# Mutating a nanobody against a Roizmanbacteria endonuclease

The target was an endonuclease from Candidatus Roizmanbacteria, or possibly one domain of it. The binding site spanned strands, helices and nearby loops, mixing aromatic side chains with polar and charged ones.

Target sequence: MHYFYILRCSGNSLYCGQTTSIGRRIKEHNEDPKKSARYTWGRRPVRLVYFEEYKTLSDVLKRELEVKSWTKKKKELLVESWKAGKK

Starting nanobody: QVQLVESGGGLVQPGGSLRLSCAASGFTSSPPYMSWVRQAPGEGFEWVSSILEGGVTNDGDSAKGRFTTSRDDAKNTLYLQMSNLQPEDTGVYYCATPVFGRGGRFRWSWGQGTQVTVSS

Structure prediction before any mutation:
């Protein structure tokens, strides 16, 4: 499985990425300076606030490109749709 | 078919402890994200905590310092260890996980809930 994900950074900004393992990737962002991203490393701690599951790399890359082109407000609306008890 | 079944609720005195379980079945792979959500009588849903594959947790304000979330992937089971329970912790506790359809769109799959009552 391939995952598109959105992280909340410490300054309230959002970071979009893709991975095959959400748990590993979140640990890397917070704990491993060599495997993290420059953007997220300087804005730790980061936490997962949204994700989607795709069967193919092609589909997840298309989604990542699409969402990265959005305004922050539009990304925030997507994060709000993540509703299992989050207010 | 994804199924989530909570257990371990009950009546406990203030200051007491409970351990809730959520048995998960019907997944094609380990769920990357699982959560605990509660609903107090007459109120909306409140997110309690979440856990990722690999054990990374994120706690809501009500859980910090009192509740511990863990998972056992060999048993496909999510746990909530609650301590120092107070009457305001009374409610129905659910586990929930996203289930994905076409185009990456998701819905939340919920268990039936387990009742926690904190009363003297």
């Amino acid at each position: 499985m391939h995952y598109f994900y959105i992280l909340r950074c410490s300054g309230n900004s959002l970071y979009c990425g893709q991975t095959t393992s959400i748990g590993r990737r979140i640990k890397e962002h917070n704990e491993d300076p060599k495997k993290s991203a420059r953007y997220t490393w300087g804005r730790r701690p980061v936490r997962l606030v949204y994700f989607e599951e795709y069967k193919t790399l092609s589909d997840v890359l298309k989604r990542e490109l699409e969402v990265k082109s959005w305004t922050k407000k539009k990304k925030e609306l997507l994060v709000e749709s993540w509703k299992a008890g989050k207010k | 078919q994804v199924q989530l079944v909570e257990s371990g609720g009950g009546l406990v005195q203030p200051g007491g402890s409970l351990r809730l379980s959520c048995a998960a079945s019907g997944f094609t792979s380990s769920p990357p994200y699982m959560s605990w959500v509660r609903q107090a009588p007459g109120e909306g849903f409140e997110w309690v905590s979440s856990i990722l594959e690999g054990g990374v947790t994120n706690d809501g304000d009500s859980a910090k310092g009192r509740f511990t979330t863990s998972r056992d992937d060999a048993k496909n089971t999510l746990y909530l260890q609650m301590s120092n329970l107070q009457p305001e912790d009374t409610g129905v506790y659910y586990c929930a996980t996203p289930v994905f359809g076409r185009g990456g769109r998701f819905r939340w799959s919920w268990g039936q809930g387990t009742q926690v009552t904190v009363s003297s």

All structures and mutation effects described here were computed, not measured. Numbering runs sequentially along each chain and follows no antibody scheme.

The starting design, which served as the first lead, met the target with all three complementarity-determining regions (CDRs). CDR1 and CDR3 lay over the target's Phe51 and Trp82, while CDR2 faced the stretch from Ser21 to Lys27. Mutations always refer to the binder.

## F100L

The prediction for F100L was much poorer binding. In CDR3, Phe100 had rested on the target's Phe51, Glu52 and Glu53, but the mutant could not be placed reliably. Leucine is hydrophobic too, so this stretch of strand may call for a broad, flat ring.

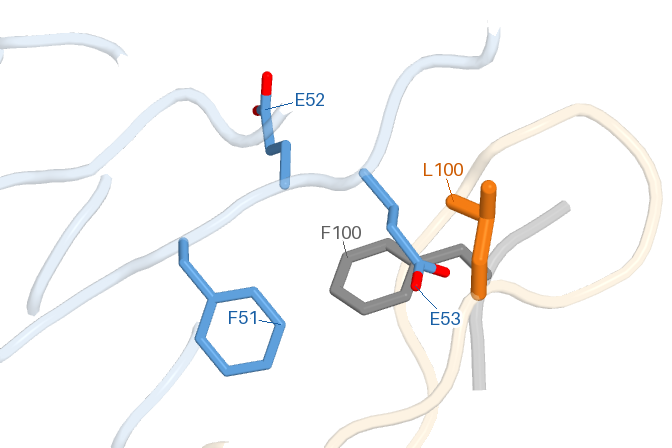
F100L near target Phe51, Glu52 and Glu53, with the old side chain gray, the new one orange and target residues blue. Here and below, any dashes link polar atoms that lie close in one sampled model; the text follows the consensus of the predictions, so the two can differ.

## Y33E

Y33E was likely to be highly detrimental to binding. Tyr33, in CDR1, had lain against the target's Phe51 and Trp82, and glutamate left the docking uncertain. Burying a charge against these rings would probably be costly.

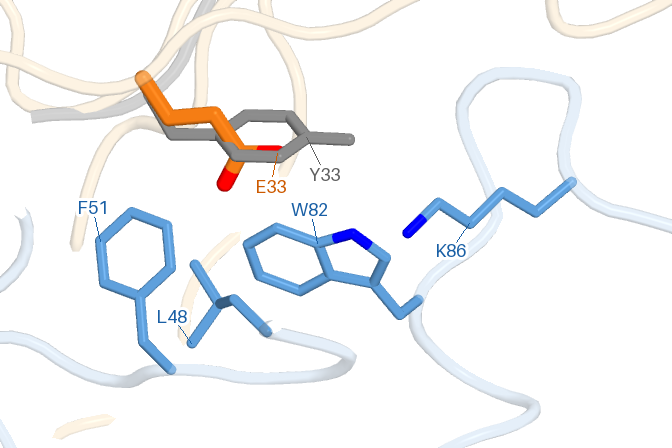
Y33E laid onto the earlier design's pose, near target Leu48, Phe51 and Trp82.

## W108V

The W108V mutant was expected to bind far less tightly than the current lead. Trp108, in CDR3, had covered the target's Trp82, Lys83 and Ala84. No dependable complex emerged with valine, which is presumably too short to span that surface.

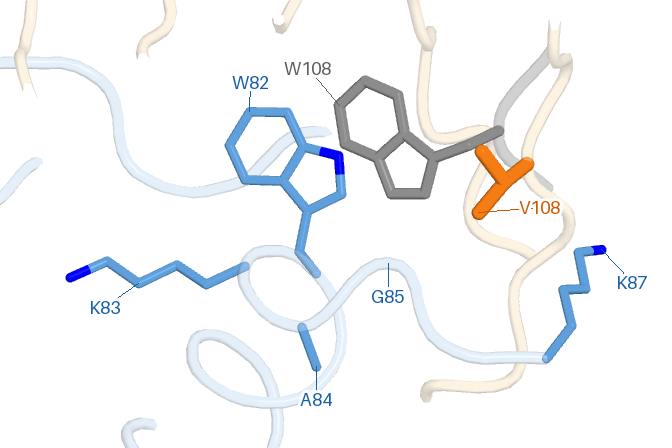
W108V near target Trp82, Lys83 and Ala84.

## W108M

With W108M, the modelled interaction lost much of its strength, and the binding geometry was again unresolved. Methionine reaches farther than valine, so a long hydrophobic chain apparently could not replace the indole ring against the target's Trp82.

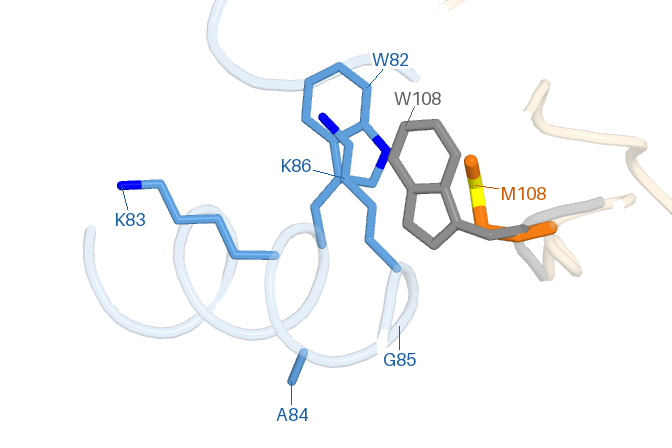
W108M near target Trp82, Lys83 and Ala84.

## P32A+S35N+G104E

This mutant was predicted to bind much more loosely. In CDR1, Pro32 had contacted the target's Tyr3 and Phe51, and Ser35 had grazed its Ala84. Gly104, in CDR3, had brushed the target's Glu52, Glu53 and Tyr54. Lost proline packing or repulsion between glutamates could explain why no clear arrangement was found, but the mutations' effects could not be separated.

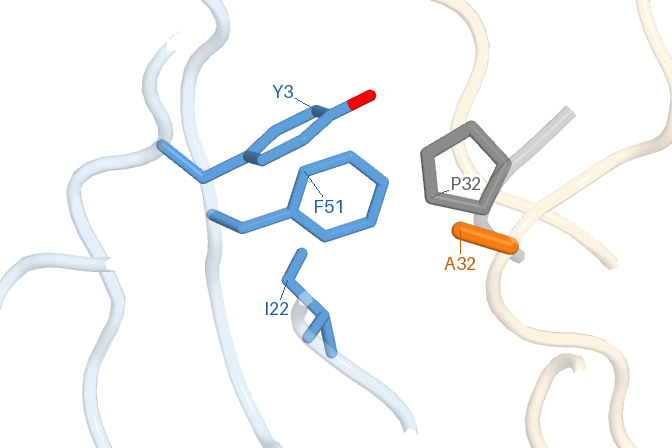
P32A near target Tyr3, Ile22 and Phe51.

## G54F+A96S+F106Y

G54F+A96S+F106Y moved predicted affinity upward and became the current lead. In CDR2, Phe54 kept the backbone hydrogen bond that glycine had made to the target's Lys27 and added packing on Gly23, Arg24 and Lys27. In CDR3, Ser96 came lightly against the target's Gly85, while Tyr106 preserved phenylalanine's contacts with Tyr50 and Trp82.

Elsewhere, binder Leu52 traded the target's Ile26 for Leu48, binder Glu53 gained a hydrogen bond to the target's Gly23 backbone, and framework Trp110 left the target's Ala84. The new ring at position 54 plausibly helped by covering the helix, although no mutation was isolated here.

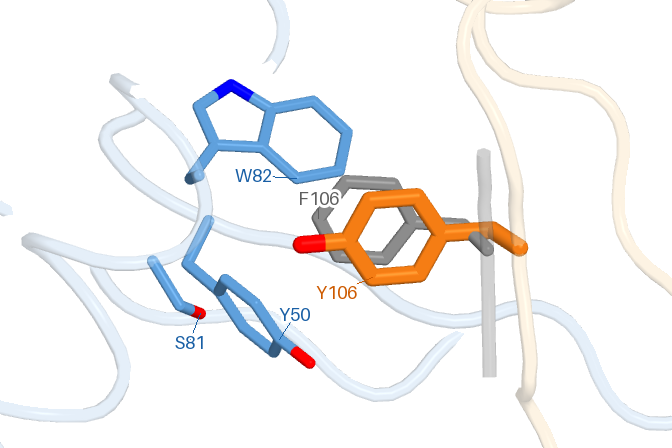
F106Y near target Tyr50, Ser81 and Trp82.

## Y33F+L52V+F100L

Much poorer binding was predicted for this combination. Tyr33 lost its hydroxyl beside the target's Leu48, Phe51 and Trp82, Leu52 was shortened beside Ile22 and Leu48, and Phe100 lost its ring. No trustworthy placement resulted. Because F100L alone had been so damaging in the starting design, little could be inferred about the other two mutations.

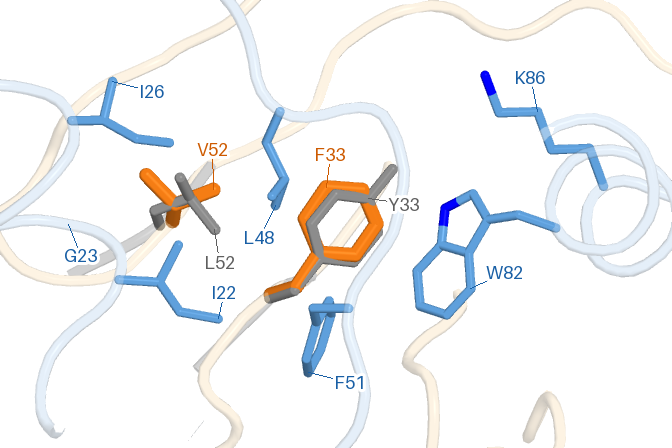
Y33F and L52V laid onto the earlier design's pose, near target Ile22, Leu48, Phe51 and Trp82.

## P98A

P98A was likely to be severely detrimental relative to the current lead. Pro98, in CDR3, had nestled against the target's Phe51 and Trp82, whereas alanine only skimmed Trp82. Binder Glu53 also lost its bond to the target's Gly23, and binder Val56 its contact with Lys27. Proline probably both filled space and held the loop in shape.

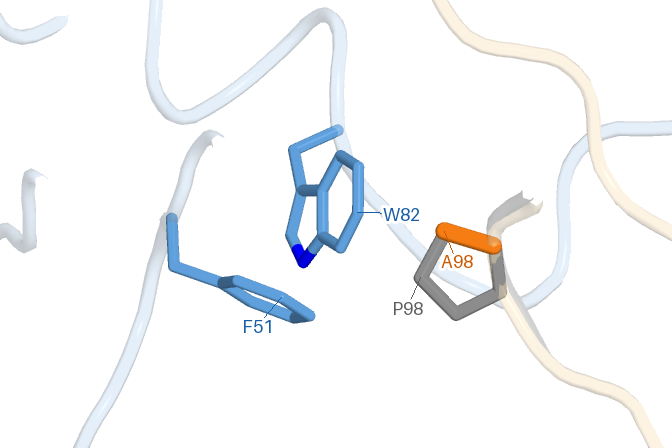
P98A near target Phe51 and Trp82.

## W108H

The W108H mutant was expected to bind far less tightly. Trp108 had still been resting on the target's Trp82, and histidine gave no convincing docked structure. Together with valine and methionine, this smaller, more polar ring suggested that the position needed tryptophan's large, flat surface.

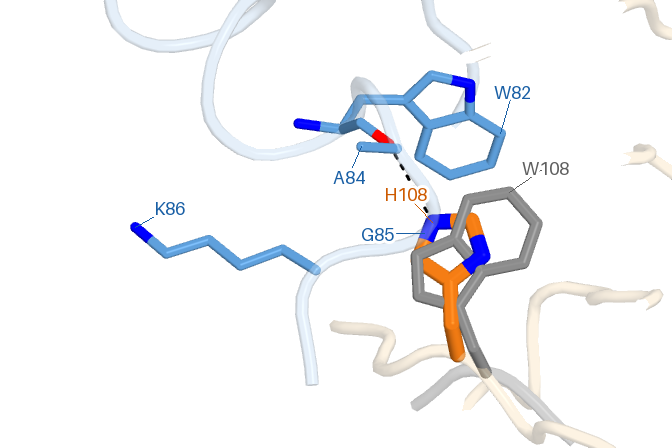
W108H near target Trp82, Ala84 and Gly85.

## L52F+P98I+F100L

The computed interaction weakened sharply with these mutations, and the binder's position became uncertain. L52F put more bulk against the target's Ile22 and Leu48, while P98I removed the proline facing Phe51 and Trp82. Either might have hurt, but F100L could again have accounted for the loss.

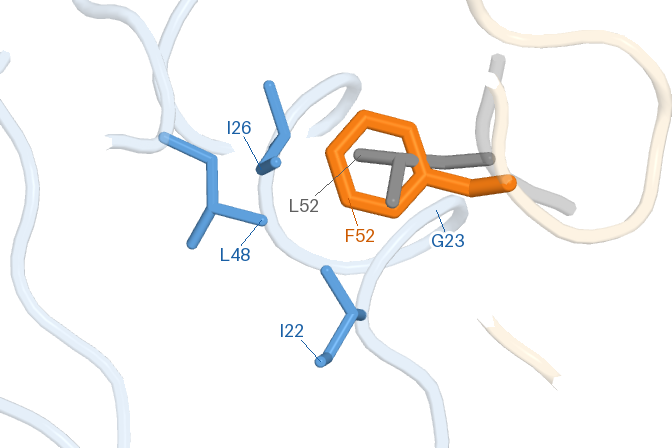
L52F near target Ile22, Ile26 and Leu48.

## L52S+F100G+Y106I

This mutant was predicted to bind much more loosely than the current lead. It removed Leu52 from the target's Ile22 and Leu48, Phe100 from the region around Phe51, and Tyr106 from Tyr50 and Trp82. Stripping so much packing surface at once probably explained the lack of a reliable complex.

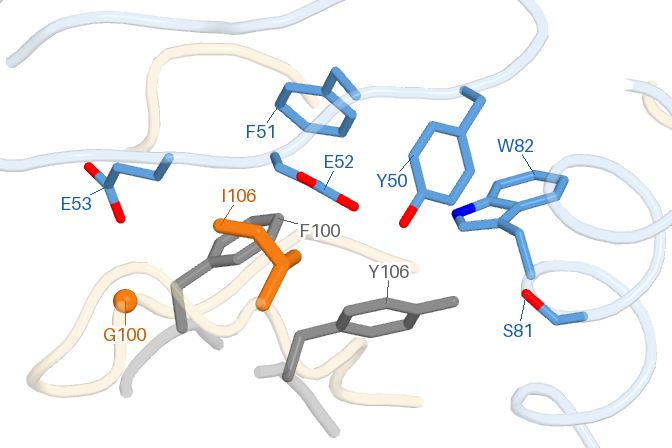
Y106I and F100G near target Tyr50, Phe51, Glu52, Glu53 and Trp82.

## E53D

Predicted affinity rose with E53D, which was carried into the current lead. Binder Glu53 had hydrogen-bonded to the target's Ser21 and to the backbone of Ile22 and Gly23. Aspartate kept the bonds to Ser21 and Gly23 but not to Ile22, so the contacts alone did not explain the gain. A shorter carboxylate side chain may lose less freedom on binding at the start of this helix.

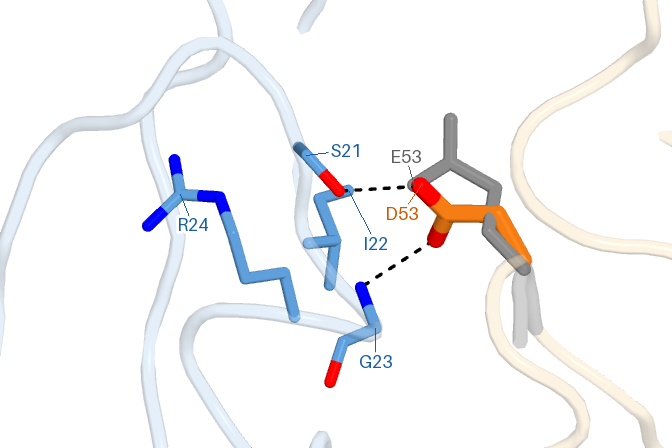
E53D near target Ser21, Ile22 and Gly23.

## D53G

The prediction for D53G was poorer binding. Glycine gave up the hydrogen bonds to the target's Ser21 and Gly23, leaving only faint contact with Gly23. Binder Phe54 also lost its backbone bond to the target's Lys27, suggesting that the carboxylate had helped anchor CDR2.

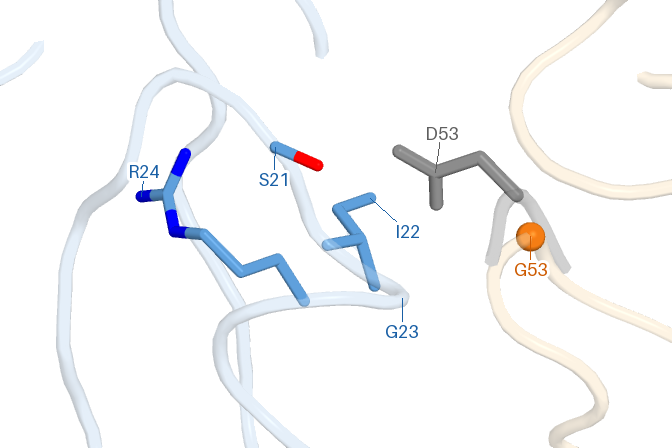
D53G near target Ser21, Ile22 and Gly23.

## N58Q

N58Q was likely beneficial for binding and joined the current lead. Asn58, in CDR2, had scarcely reached the target's Arg47. Glutamine packed against Arg47 and Leu48 and hydrogen-bonded to the Leu48 backbone. Its extra methylene apparently brought the amide within range, outweighing lost contacts from binder Leu52 to target Gly23 and from binder Tyr106 to target Ser81.

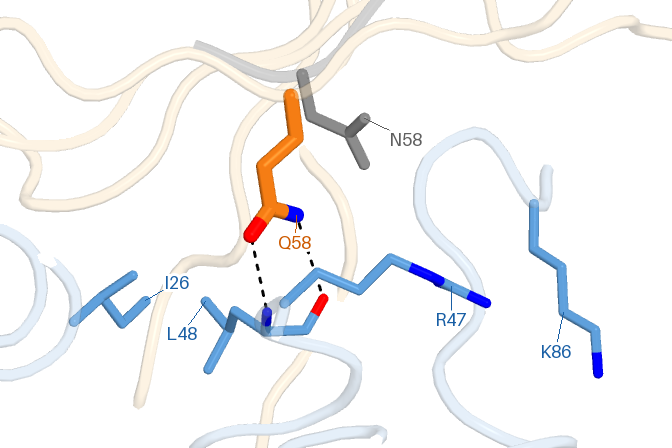
N58Q near target Ile26, Arg47 and Leu48.

## F54D

The F54D mutant was expected to bind less tightly than the current lead. Phe54 had leaned on the target's Arg24. Aspartate touched Gly23 and Arg24 but formed no evident salt bridge, and binder Leu52 shifted from the target's Ile22 to Gly23. A ring seemed to suit this arginine better than an opposite charge did.

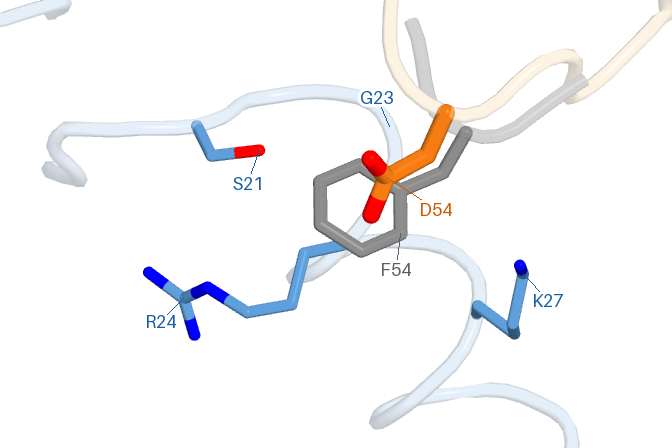
F54D near target Gly23, Arg24 and Lys27.

## P32F+D53S+G104H

The modelled interaction lost considerable strength in this mutant, despite some new contacts. Phe32 kept proline's contacts with the target's Tyr3 and Phe51 and added Ile22. His104 packed on the target's Tyr54 and hydrogen-bonded to its Glu53 backbone.

Ser53, however, lost aspartate's hydrogen bonds, while binder Leu52 left the target's Leu48 and binder Phe100 left Glu52. The missing carboxylate probably contributed, as with D53G, but the larger loss could not be assigned to one mutation.

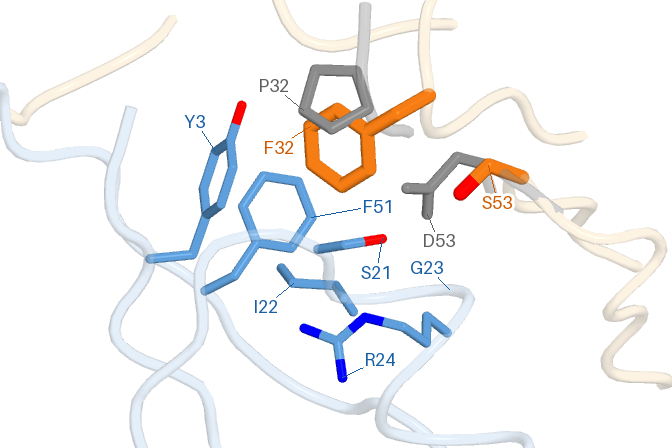
P32F and D53S near target Tyr3, Ser21, Ile22, Gly23 and Phe51.

## L52G

L52G was predicted to bind far more loosely, with no well-defined orientation on the target. Leu52 had bridged the target's Ile22 and Leu48. Glycine presumably left that hydrophobic patch uncovered and may have loosened CDR2.

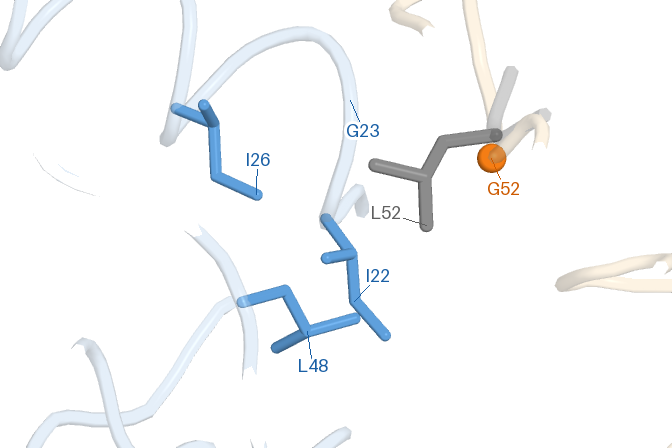
L52G laid onto the earlier design's pose, near target Ile22, Ile26 and Leu48.

## The final design

The best design carried E53D+G54F+N58Q+A96S+F106Y. Its interface was modelled with confidence, and it was predicted to bind far better than the starting nanobody.

Final sequence: QVQLVESGGGLVQPGGSLRLSCAASGFTSSPPYMSWVRQAPGEGFEWVSSILDFGVTQDGDSAKGRFTTSRDDAKNTLYLQMSNLQPEDTGVYYCSTPVFGRGGRYRWSWGQGTQVTVSS

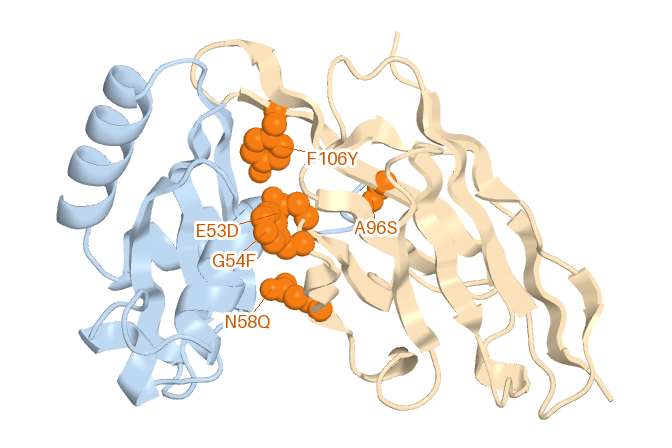
The final complex, with the target pale blue, the binder pale orange and side chains that differ from the start as orange spheres.

## What the target wants from a binder

The predictions favored rings over the target's Phe51 and Trp82. Binder Tyr33, Pro98, Phe100 and Trp108 carried this core, and each suffered badly when replaced alone. Pro32 and Tyr106 flanked it, although neither was varied by itself.

In CDR2, the predictions favored leucine at position 52 against the target's Ile22 and Leu48, and aspartate at 53 for hydrogen bonds to Ser21 and the Gly23 backbone. They also favored phenylalanine at 54 against Arg24, and glutamine at 58 to reach the Leu48 backbone.

They argued against shrinking the core side chains, placing an acid at position 33 or 54, and removing the side chain at 52 or the carboxylate at 53.